The target is the signal recognition particle 19 kDa protein from Caldisphaera, possibly a single domain of it: MPKEDKYIIWPCYIDSAISKNNGRKISKGKAVLKPSIEEIINAAKKLGFNAVVEEKKYPRLWIDQTKRIVIPKVSKKRDLLIKISEEIIKARQKSK

The starting binder is a nanobody, numbered sequentially along its chain: EVQLVESGGGLVQAGGSLRLSCVASGITLAGKALAWYRQPPGNERDWVATIMVTGTSYADSVKGRFTVSRDNAKNTLYLQMNSLEPEDTATYYCWDTTDNIWGQGTLVTVSS

Co-folded model of the target and the binder:
């Protein structure tokens, strides 16, 4: 039986307001300020994933996050996080 | 019926090249993140490469040697494999991550 391979993506992973010690997984310069779960869902869909939202408590008690995204494990996690952050930045910068 | 069919596998000498194809029927690949996996003899499936709507990602062991691409008009995913090594010997599978559909695999054997 193949094992289920998936990534769990919390908003703090790409949040420029969160330190790496507190959960950010990419450099501050590649992160985005206070990303919403909806922005992350929309970015993942734009990249071609069928992202699933779960309600879970983030394991660090001082970080109050209750929703996360589940994506199949089909890339390096850091590469995926950076691309999600880039798509959010693009969406926020809307231009004609 | 929905299926993915890989082709292009075979026997090749080390240093050689092969191009794998994965043709979809019953579903449309456009707009989806698609992946290649491989299963070496006696081992578990390993991720090889992924193509997203924008951007690609590669396992370290194949980066610089393998290129994933797609042709949405032909509903086909490709894997160009260059500078093949005996360690690349495996059955190669394509995976539609959105619909969770796997192909049946194509065998690549790299001889020294």
């Amino acid at each position: 039986m193949p094992k289920e391979d998936k990534y769990i993506i919390w908003p703090c992973y790409i949040d420029s307001a969160i330190s790496k010690n507190n959960g950010r997984k990419i450099s501050k310069g590649k992160a985005v300020l206070k990303p919403s779960i909806e922005e992350i869902i929309n970015a993942a869909k734009k990249l071609g994933f069928n992202a699933v939202v779960e309600e879970k408590k983030y394991p660090r008690l001082w970080i109050d996050q209750t929703k996360r995204i589940v994506i199949p494990k089909v890339s390096k996690k850091r590469d995926l996080l950076i691309k999600i952050s880039e798509e959010i930045i693009k969406a926020r910068q809307k231009s004609k | 019926e929905v299926q993915l069919v890989e082709s292009g596998g075979g026997l090749v000498q080390a240093g050689g090249s092969l191009r794998l194809s994965c043709v979809a029927s019953g579903i449309t690949l456009a707009g989806k993140a698609l992946a290649w996996y491989r299963q070496p003899p006696g081992n578990e499936r390993d991720w090889v490469a992924t193509i997203m709507v924008t951007g690609t990602s590669y396992a370290d062991s194949v980066k610089g040697r393998f290129t994933v691409s797609r042709d949405n008009a032909k509903n086909t995913l490709y894997l160009q494999m260059n500078s093949l090594e005996p360690e690349d010997t495996a059955t190669y599978y394509c995976w539609d991550t959105t619909d969770n559909i796997w192909g049946q695999g194509t065998l690549v054997t790299v001889s020294s």

The site centers on two stretches of the target: Leu47 to Phe49, where a helix ends in a loop, and Pro72 to Lys76, around Val74. Lys83 sits on a nearby helix. All structures here are computed, and every verdict on binding is a prediction drawn from them, not a measurement.

## Mutant 1: positions 35 and 53

We replace binder Ala35 with Tyr and Val53 with Glu. Ala35, in CDR1, rests against target Val74. Val53, in CDR2, contacts target Lys46 and Leu47 and forms a backbone hydrogen bond with the latter.

With these replacements, the binder is predicted to bind far worse than the starting design. No reliable complex emerges. Tyrosine may be too large for the space beside Val74, though the glutamate could also be responsible.

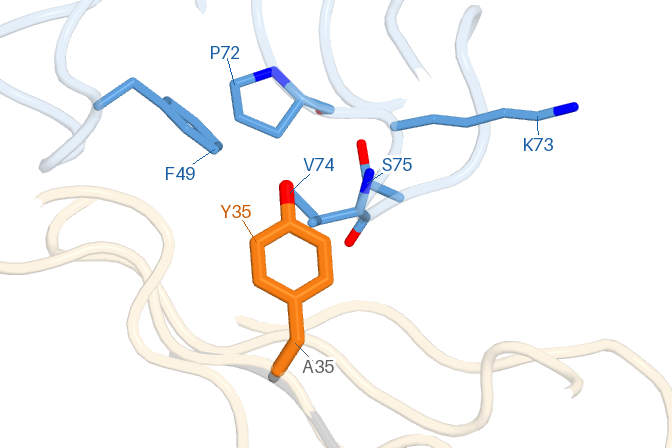
Ala35 to Tyr, overlaid on the earlier pose near target Phe49 and Pro72 to Ser75, with the old side chain gray, the new one orange and target residues blue. Each close-up shows one of several predicted models, with close polar atoms joined by dashes; a bond that most other predictions lack is treated as absent in the text.

## Mutant 2: positions 33 and 58

Binder Ala33 goes to Ile and Tyr58 to Phe. Ala33 lies against target Gly48 and Phe49, bonding backbone to backbone with Gly48, while Tyr58 only grazes target Lys76.

The modeled interaction loses much of its strength against the running best, still the starting design. Its placement is uncertain, perhaps because branched isoleucine pushes the paired backbones apart.

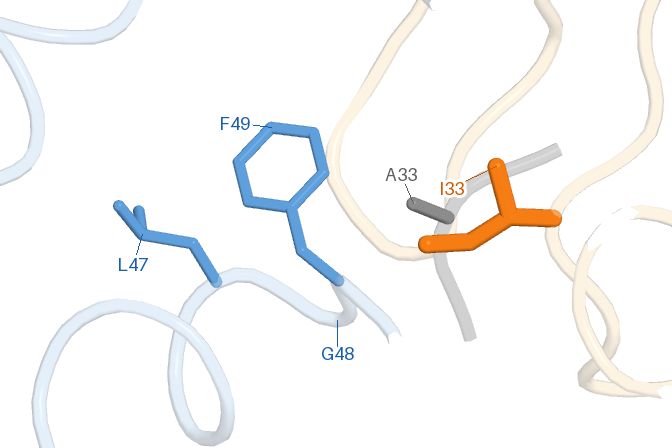
Ala33 to Ile beside target Leu47, Gly48 and Phe49.

## Mutant 3: positions 32 and 50

Binder Lys32, which brushes target Gly48, goes to Gly. Thr50, which touches target Val74 and hydrogen-bonds to its backbone, goes to Lys.

Given this pair, we would expect greatly diminished binding. The model finds no convincing fit. Lysine may be too long to stand in for a short hydroxyl side chain, and glycine may loosen CDR1.

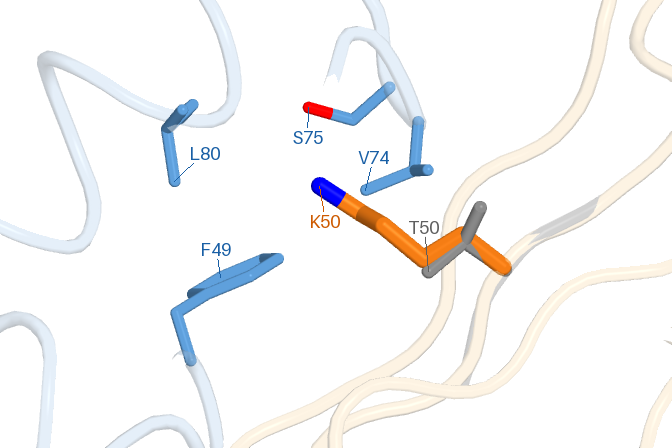
Thr50 to Lys, overlaid on the earlier pose near target Phe49, Val74, Ser75 and Leu80.

## Mutant 4: positions 52, 53 and 54

Three CDR2 neighbors change: Met52 to Trp, Val53 to Leu and Thr54 to Tyr. Met52 contacts target Phe49 and Lys83, Val53 meets Lys46 and Leu47, and Thr54 skims Leu47, Lys83 and Glu87.

This binder is predicted to bind far worse, with no dependable docking. Together, the larger side chains may overcrowd the loop.

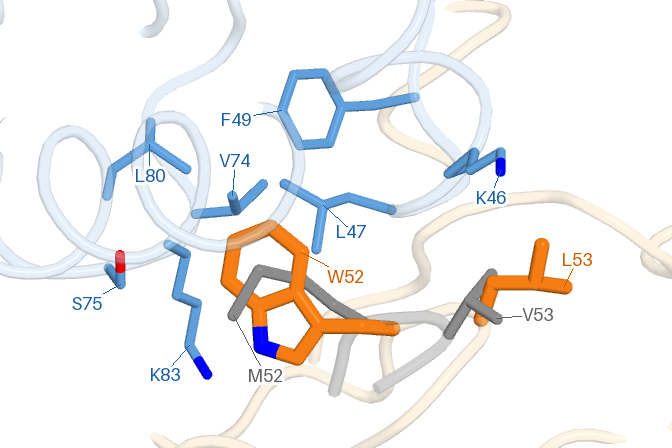
Met52 to Trp and Val53 to Leu near target Lys46, Leu47, Phe49, Val74 and Lys83.

## Mutant 5: positions 53 and 98

Binder Val53, beside target Lys46 and Leu47, goes to Arg. Thr98, in CDR3, which hydrogen-bonds to the target's Gly48 backbone, goes to Val.

The computed interaction gains strength, making this the running best. Arg53 keeps the backbone bond and contact with Leu47, while Val98 loses its hydrogen bond and only grazes the target. Elsewhere, binder Met52 trades Phe49 for Val74, Trp95 reaches Asp5 and Thr97 reaches Pro72. This resettling may help, but neither replacement can be credited alone.

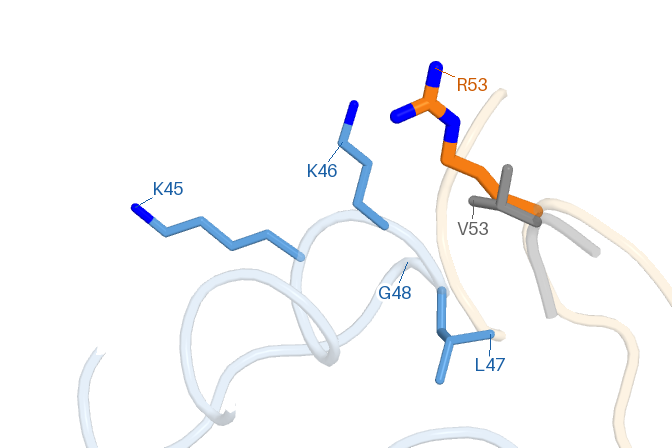
Val53 to Arg beside target Lys45 to Gly48.

## Mutant 6: positions 52 and 97

Binder Met52, now against target Leu47, Val74 and Lys83, goes to Glu. Thr97, against target Pro72 and Val74, goes to Ile.

Expected binding is sharply diminished, and the complex is poorly defined. Despite the nearby lysine, glutamate probably suits this largely hydrophobic patch badly. Isoleucine may add crowding.

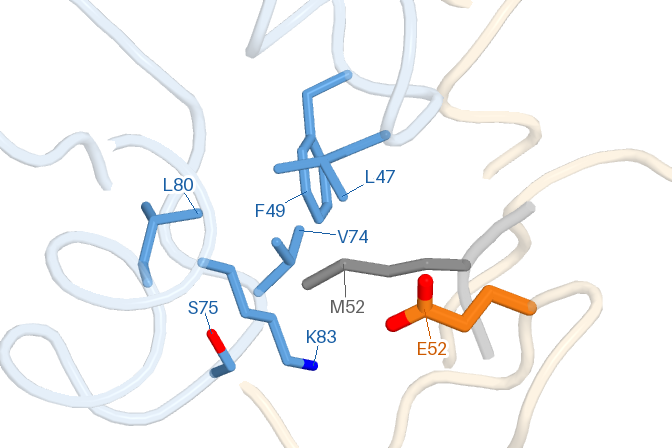
Met52 to Glu among target Leu47, Phe49, Val74, Leu80 and Lys83.

## Mutant 7: positions 32 and 54

Binder Lys32 goes to His and Thr54 to Trp. The old residues make only glancing contact, with target Gly48 and Leu47 respectively.

The mutant is predicted to bind far worse and has no trustworthy placement. Such faint contacts do not explain the loss, although tryptophan may simply lack room.

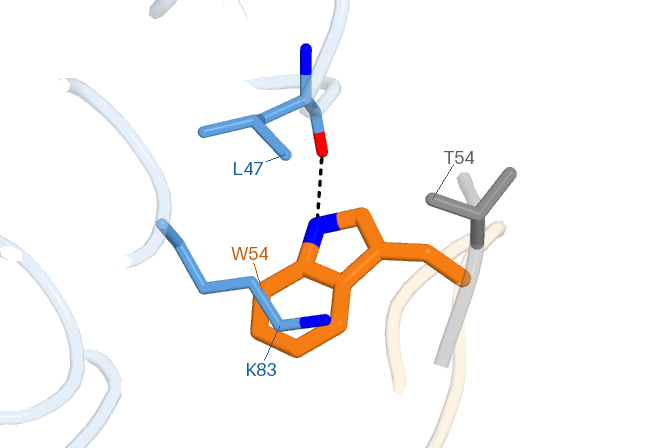
Thr54 to Trp near target Leu47 and Lys83.

## Mutant 8: positions 31, 50 and 53

Binder Gly31 goes to Gln, Thr50 to Ser and Arg53 to Lys. Gly31 skims target Gly48, while Thr50 and Arg53 touch and hydrogen-bond to Val74 and Leu47 respectively.

The modeled interaction gains strength, and all three replacements carry forward in the running best. Both hydrogen bonds survive, Lys53 adds contact with Gly48, and Gln31 stays peripheral. Binder Met52 regains Phe49, Thr54 settles against Leu47 and Trp95 reaches Lys6. The slimmer residues at 50 and 53 may let CDR2 sit closer.

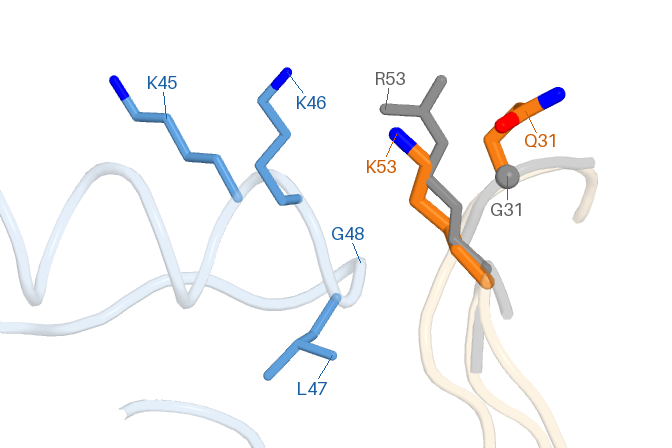
Arg53 to Lys and Gly31 to Gln near target Lys45 to Gly48.

## Mutant 9: positions 33 and 57

Binder Ala33, bonded to target Gly48 and touching Phe49, goes to Tyr. Ser57, in CDR2 against target Ser75, goes to Asp.

We would expect greatly diminished binding. No clear arrangement emerges. The ring may obstruct the backbone pairing, and aspartate may be repelled by nearby target Asp79.

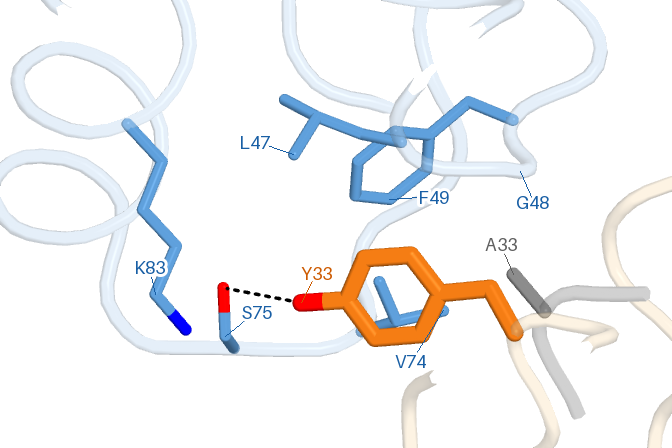
Ala33 to Tyr near target Leu47 to Phe49, Val74 and Lys83.

## Mutant 10: positions 33, 53 and 98

Binder Ala33 goes to Asn, Lys53 to Tyr and Val98 to Ser. The first two hold the backbone bonds to target Gly48 and Leu47, while Val98 brushes Gly48 to Asn50.

Binding is predicted to be far worse, with the docking unresolved. Even asparagine may be too big at 33, though its companions cloud that inference.

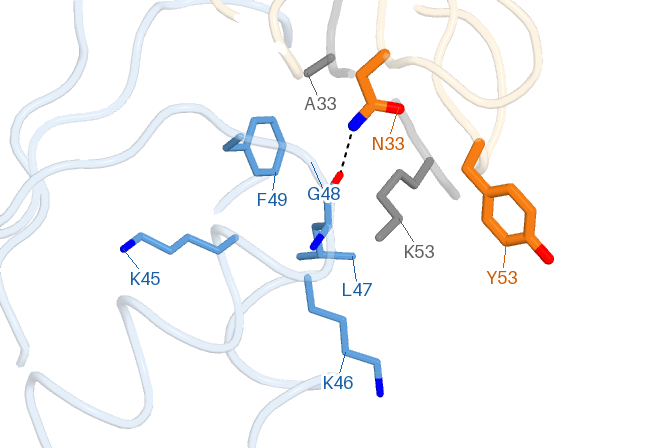
Ala33 to Asn and Lys53 to Tyr along target Lys45 to Phe49.

## Mutant 11: positions 53 and 98

Binder Lys53, against target Leu47 and Gly48, returns to Arg. Val98, lightly touching Gly48 to Asn50, goes to Ala.

The computed interaction keeps about the same strength, so the running best stays. Arg53 retains the backbone bond but loses the Gly48 contact, and Ala98 grazes the same residues as valine. Neither difference seems to matter much, unless they cancel.

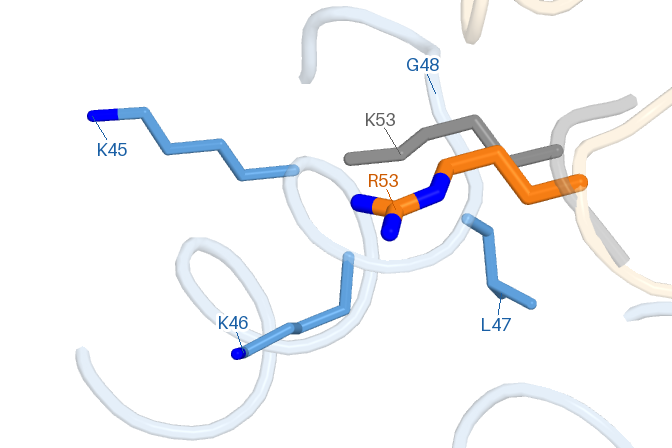
Lys53 to Arg beside target Lys45 to Gly48.

## Mutant 12: positions 54 and 57

Binder Thr54, touching target Leu47, goes to Ile. Ser57, touching target Ser75, goes to Leu.

Expected binding is diminished. Leu57 keeps Ser75 and reaches Lys83, but Ile54 makes no lasting contact and binder Met52 loses Lys83. The added hydrophobic bulk may shift CDR2 out of place.

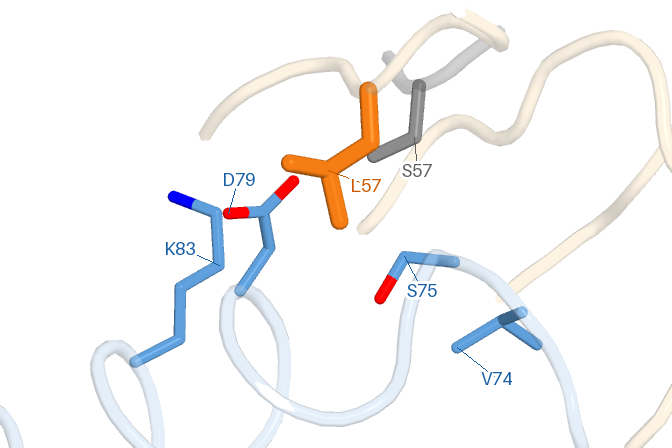
Ser57 to Leu near target Val74, Ser75, Asp79 and Lys83.

## Mutant 13: positions 50 and 53

Two binder residues revert: Ser50, bonded to target Val74, to Thr, and Lys53, against target Leu47 and Gly48, to Val.

This binder is predicted to bind worse. Both hydrogen bonds persist, but position 53 loses Gly48 and binder Thr54 loses Leu47, while CDR3 gains contacts with Glu4. A looser CDR2 fit is a plausible cause, consistent with mutant 8.

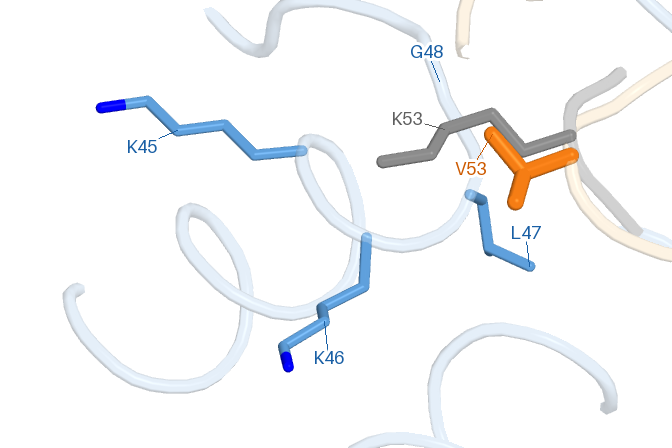
Lys53 to Val beside target Lys45 to Gly48.

## Mutant 14: positions 33 and 97

Binder Ala33, at target Gly48 and Phe49, goes to Met. Thr97, against target Pro72, goes to Ser.

The modeled interaction is far weaker than the running best and has no settled geometry. Flexible methionine may still overfill position 33, while serine gives up a methyl group near Pro72.

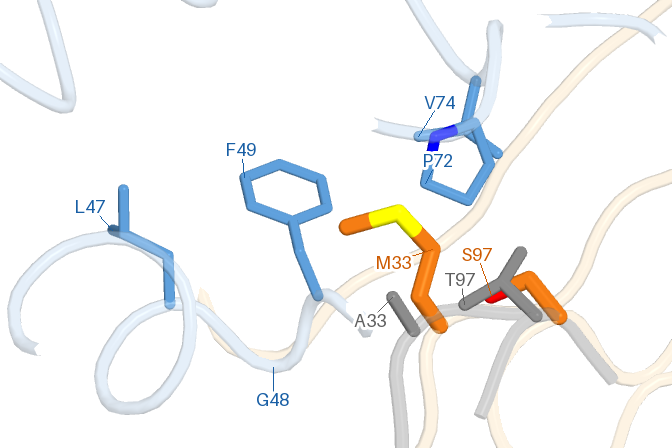
Ala33 to Met and Thr97 to Ser near target Leu47 to Phe49, Pro72 and Val74.

## Mutant 15: positions 31 and 53

Binder Gln31, which skims target Gly48, goes to Asn. Lys53, against target Leu47 and Gly48, goes to Ile.

We would expect improved binding, and this becomes the running best. Both new residues keep their predecessors' contacts, so those alone do not explain the gain. Isoleucine may cover Leu47 well while removing a positive charge near target Lys45 and Lys46. Binder Lys63 also no longer sits close to like-charged target Lys76.

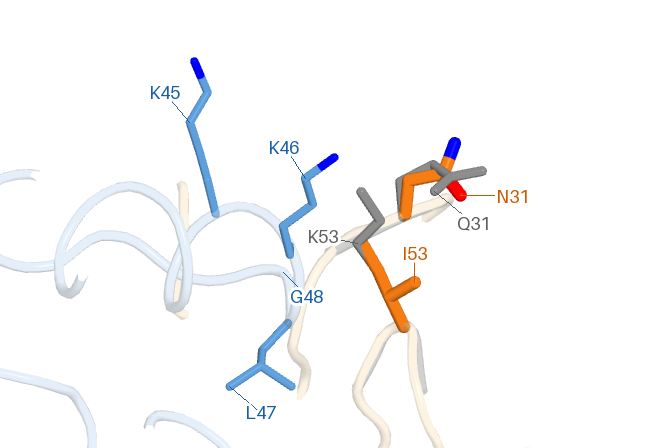
Lys53 to Ile and Gln31 to Asn near target Lys45 to Gly48.

## Mutant 16: positions 33 and 57

Binder Ala33, against target Gly48 and Phe49, goes to Tyr. Ser57, against target Ser75, goes to His.

The mutant is predicted to bind far worse, without a credible complex. Tyr33 is shared with mutant 9, which again suggests crowding, although position 57 changes both times.

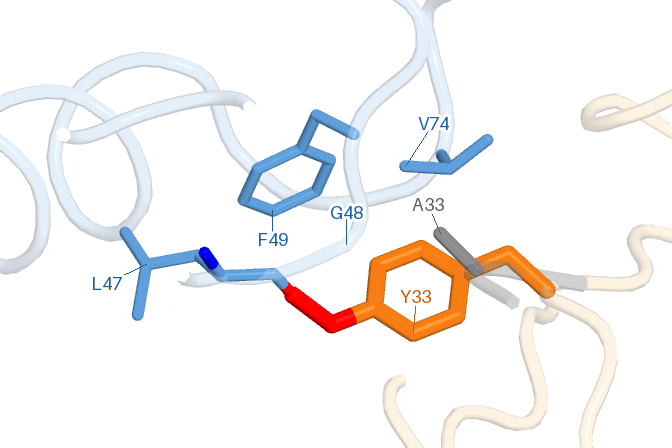
Ala33 to Tyr near target Leu47, Gly48, Phe49 and Val74.

## Mutant 17: positions 52, 57 and 97

Binder Met52 goes to Leu, Ser57 to Val and Thr97 to Leu. Met52 spans target Leu47, Phe49, Val74 and Lys83, Ser57 meets Ser75, and Thr97 meets Pro72.

The computed interaction loses much of its strength, and its geometry is uncertain. Branched leucine may lack methionine's reach, but any of the three could be responsible.

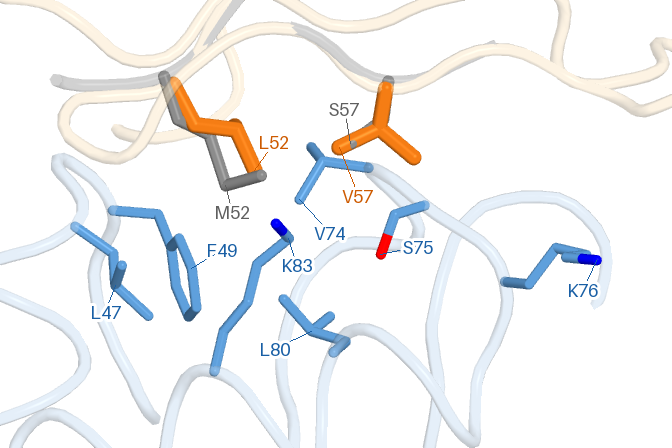
Met52 to Leu and Ser57 to Val, overlaid on the earlier pose near target Leu47, Phe49, Val74, Ser75 and Lys83.

## What this target wants

The best design overall is mutant 15, which carries Asn31, Ser50, Ile53 and Val98. Its modeled interface is well defined, and it is predicted to bind far better than the start: EVQLVESGGGLVQAGGSLRLSCVASGITLANKALAWYRQPPGNERDWVASIMITGTSYADSVKGRFTVSRDNAKNTLYLQMNSLEPEDTATYYCWDTVDNIWGQGTLVTVSS

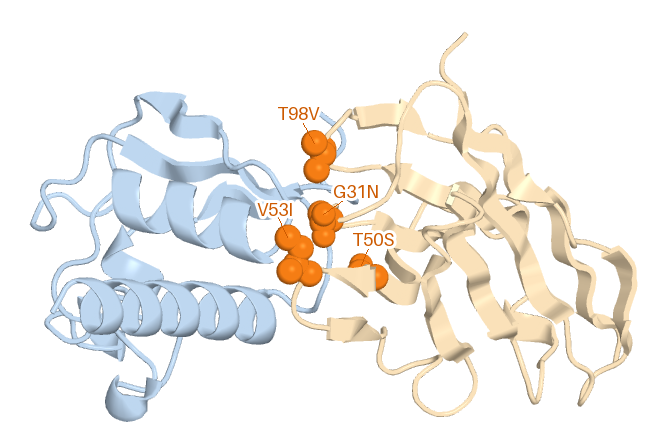
The final complex, with the target pale blue, the binder pale orange and side chains that differ from the start as orange spheres.

The predictions favor a close fit built on hydrogen bonds to the target's backbone: binder Ala33 to Gly48, Ile53 to Leu47, Ser50 to Val74 and framework Tyr37 to Lys73. Binder Met52 bridges the two target stretches, Trp47 covers Lys73 to Ser75, and Trp95 and Thr97 meet Pro72. Asp46 and Asp60 add salt bridges to target Lys73 and Lys76.

The favored side chains are alanine at 33, a small hydroxyl at 50, flexible hydrophobic methionine at 52, and small polar residues at 54, 57 and 97. Position 53 accepts several chemistries, plausibly because its hydrogen bond uses the backbone, and isoleucine features in the best combination. Positions 31 and 98 look more forgiving.

The predictions argue against extra bulk at 33, rings at 35, 52 or 54, and charge at 50 or 52. Since the replacements always come in groups, each warning is an inference, with the repeated losses involving position 33 offering the most consistent evidence.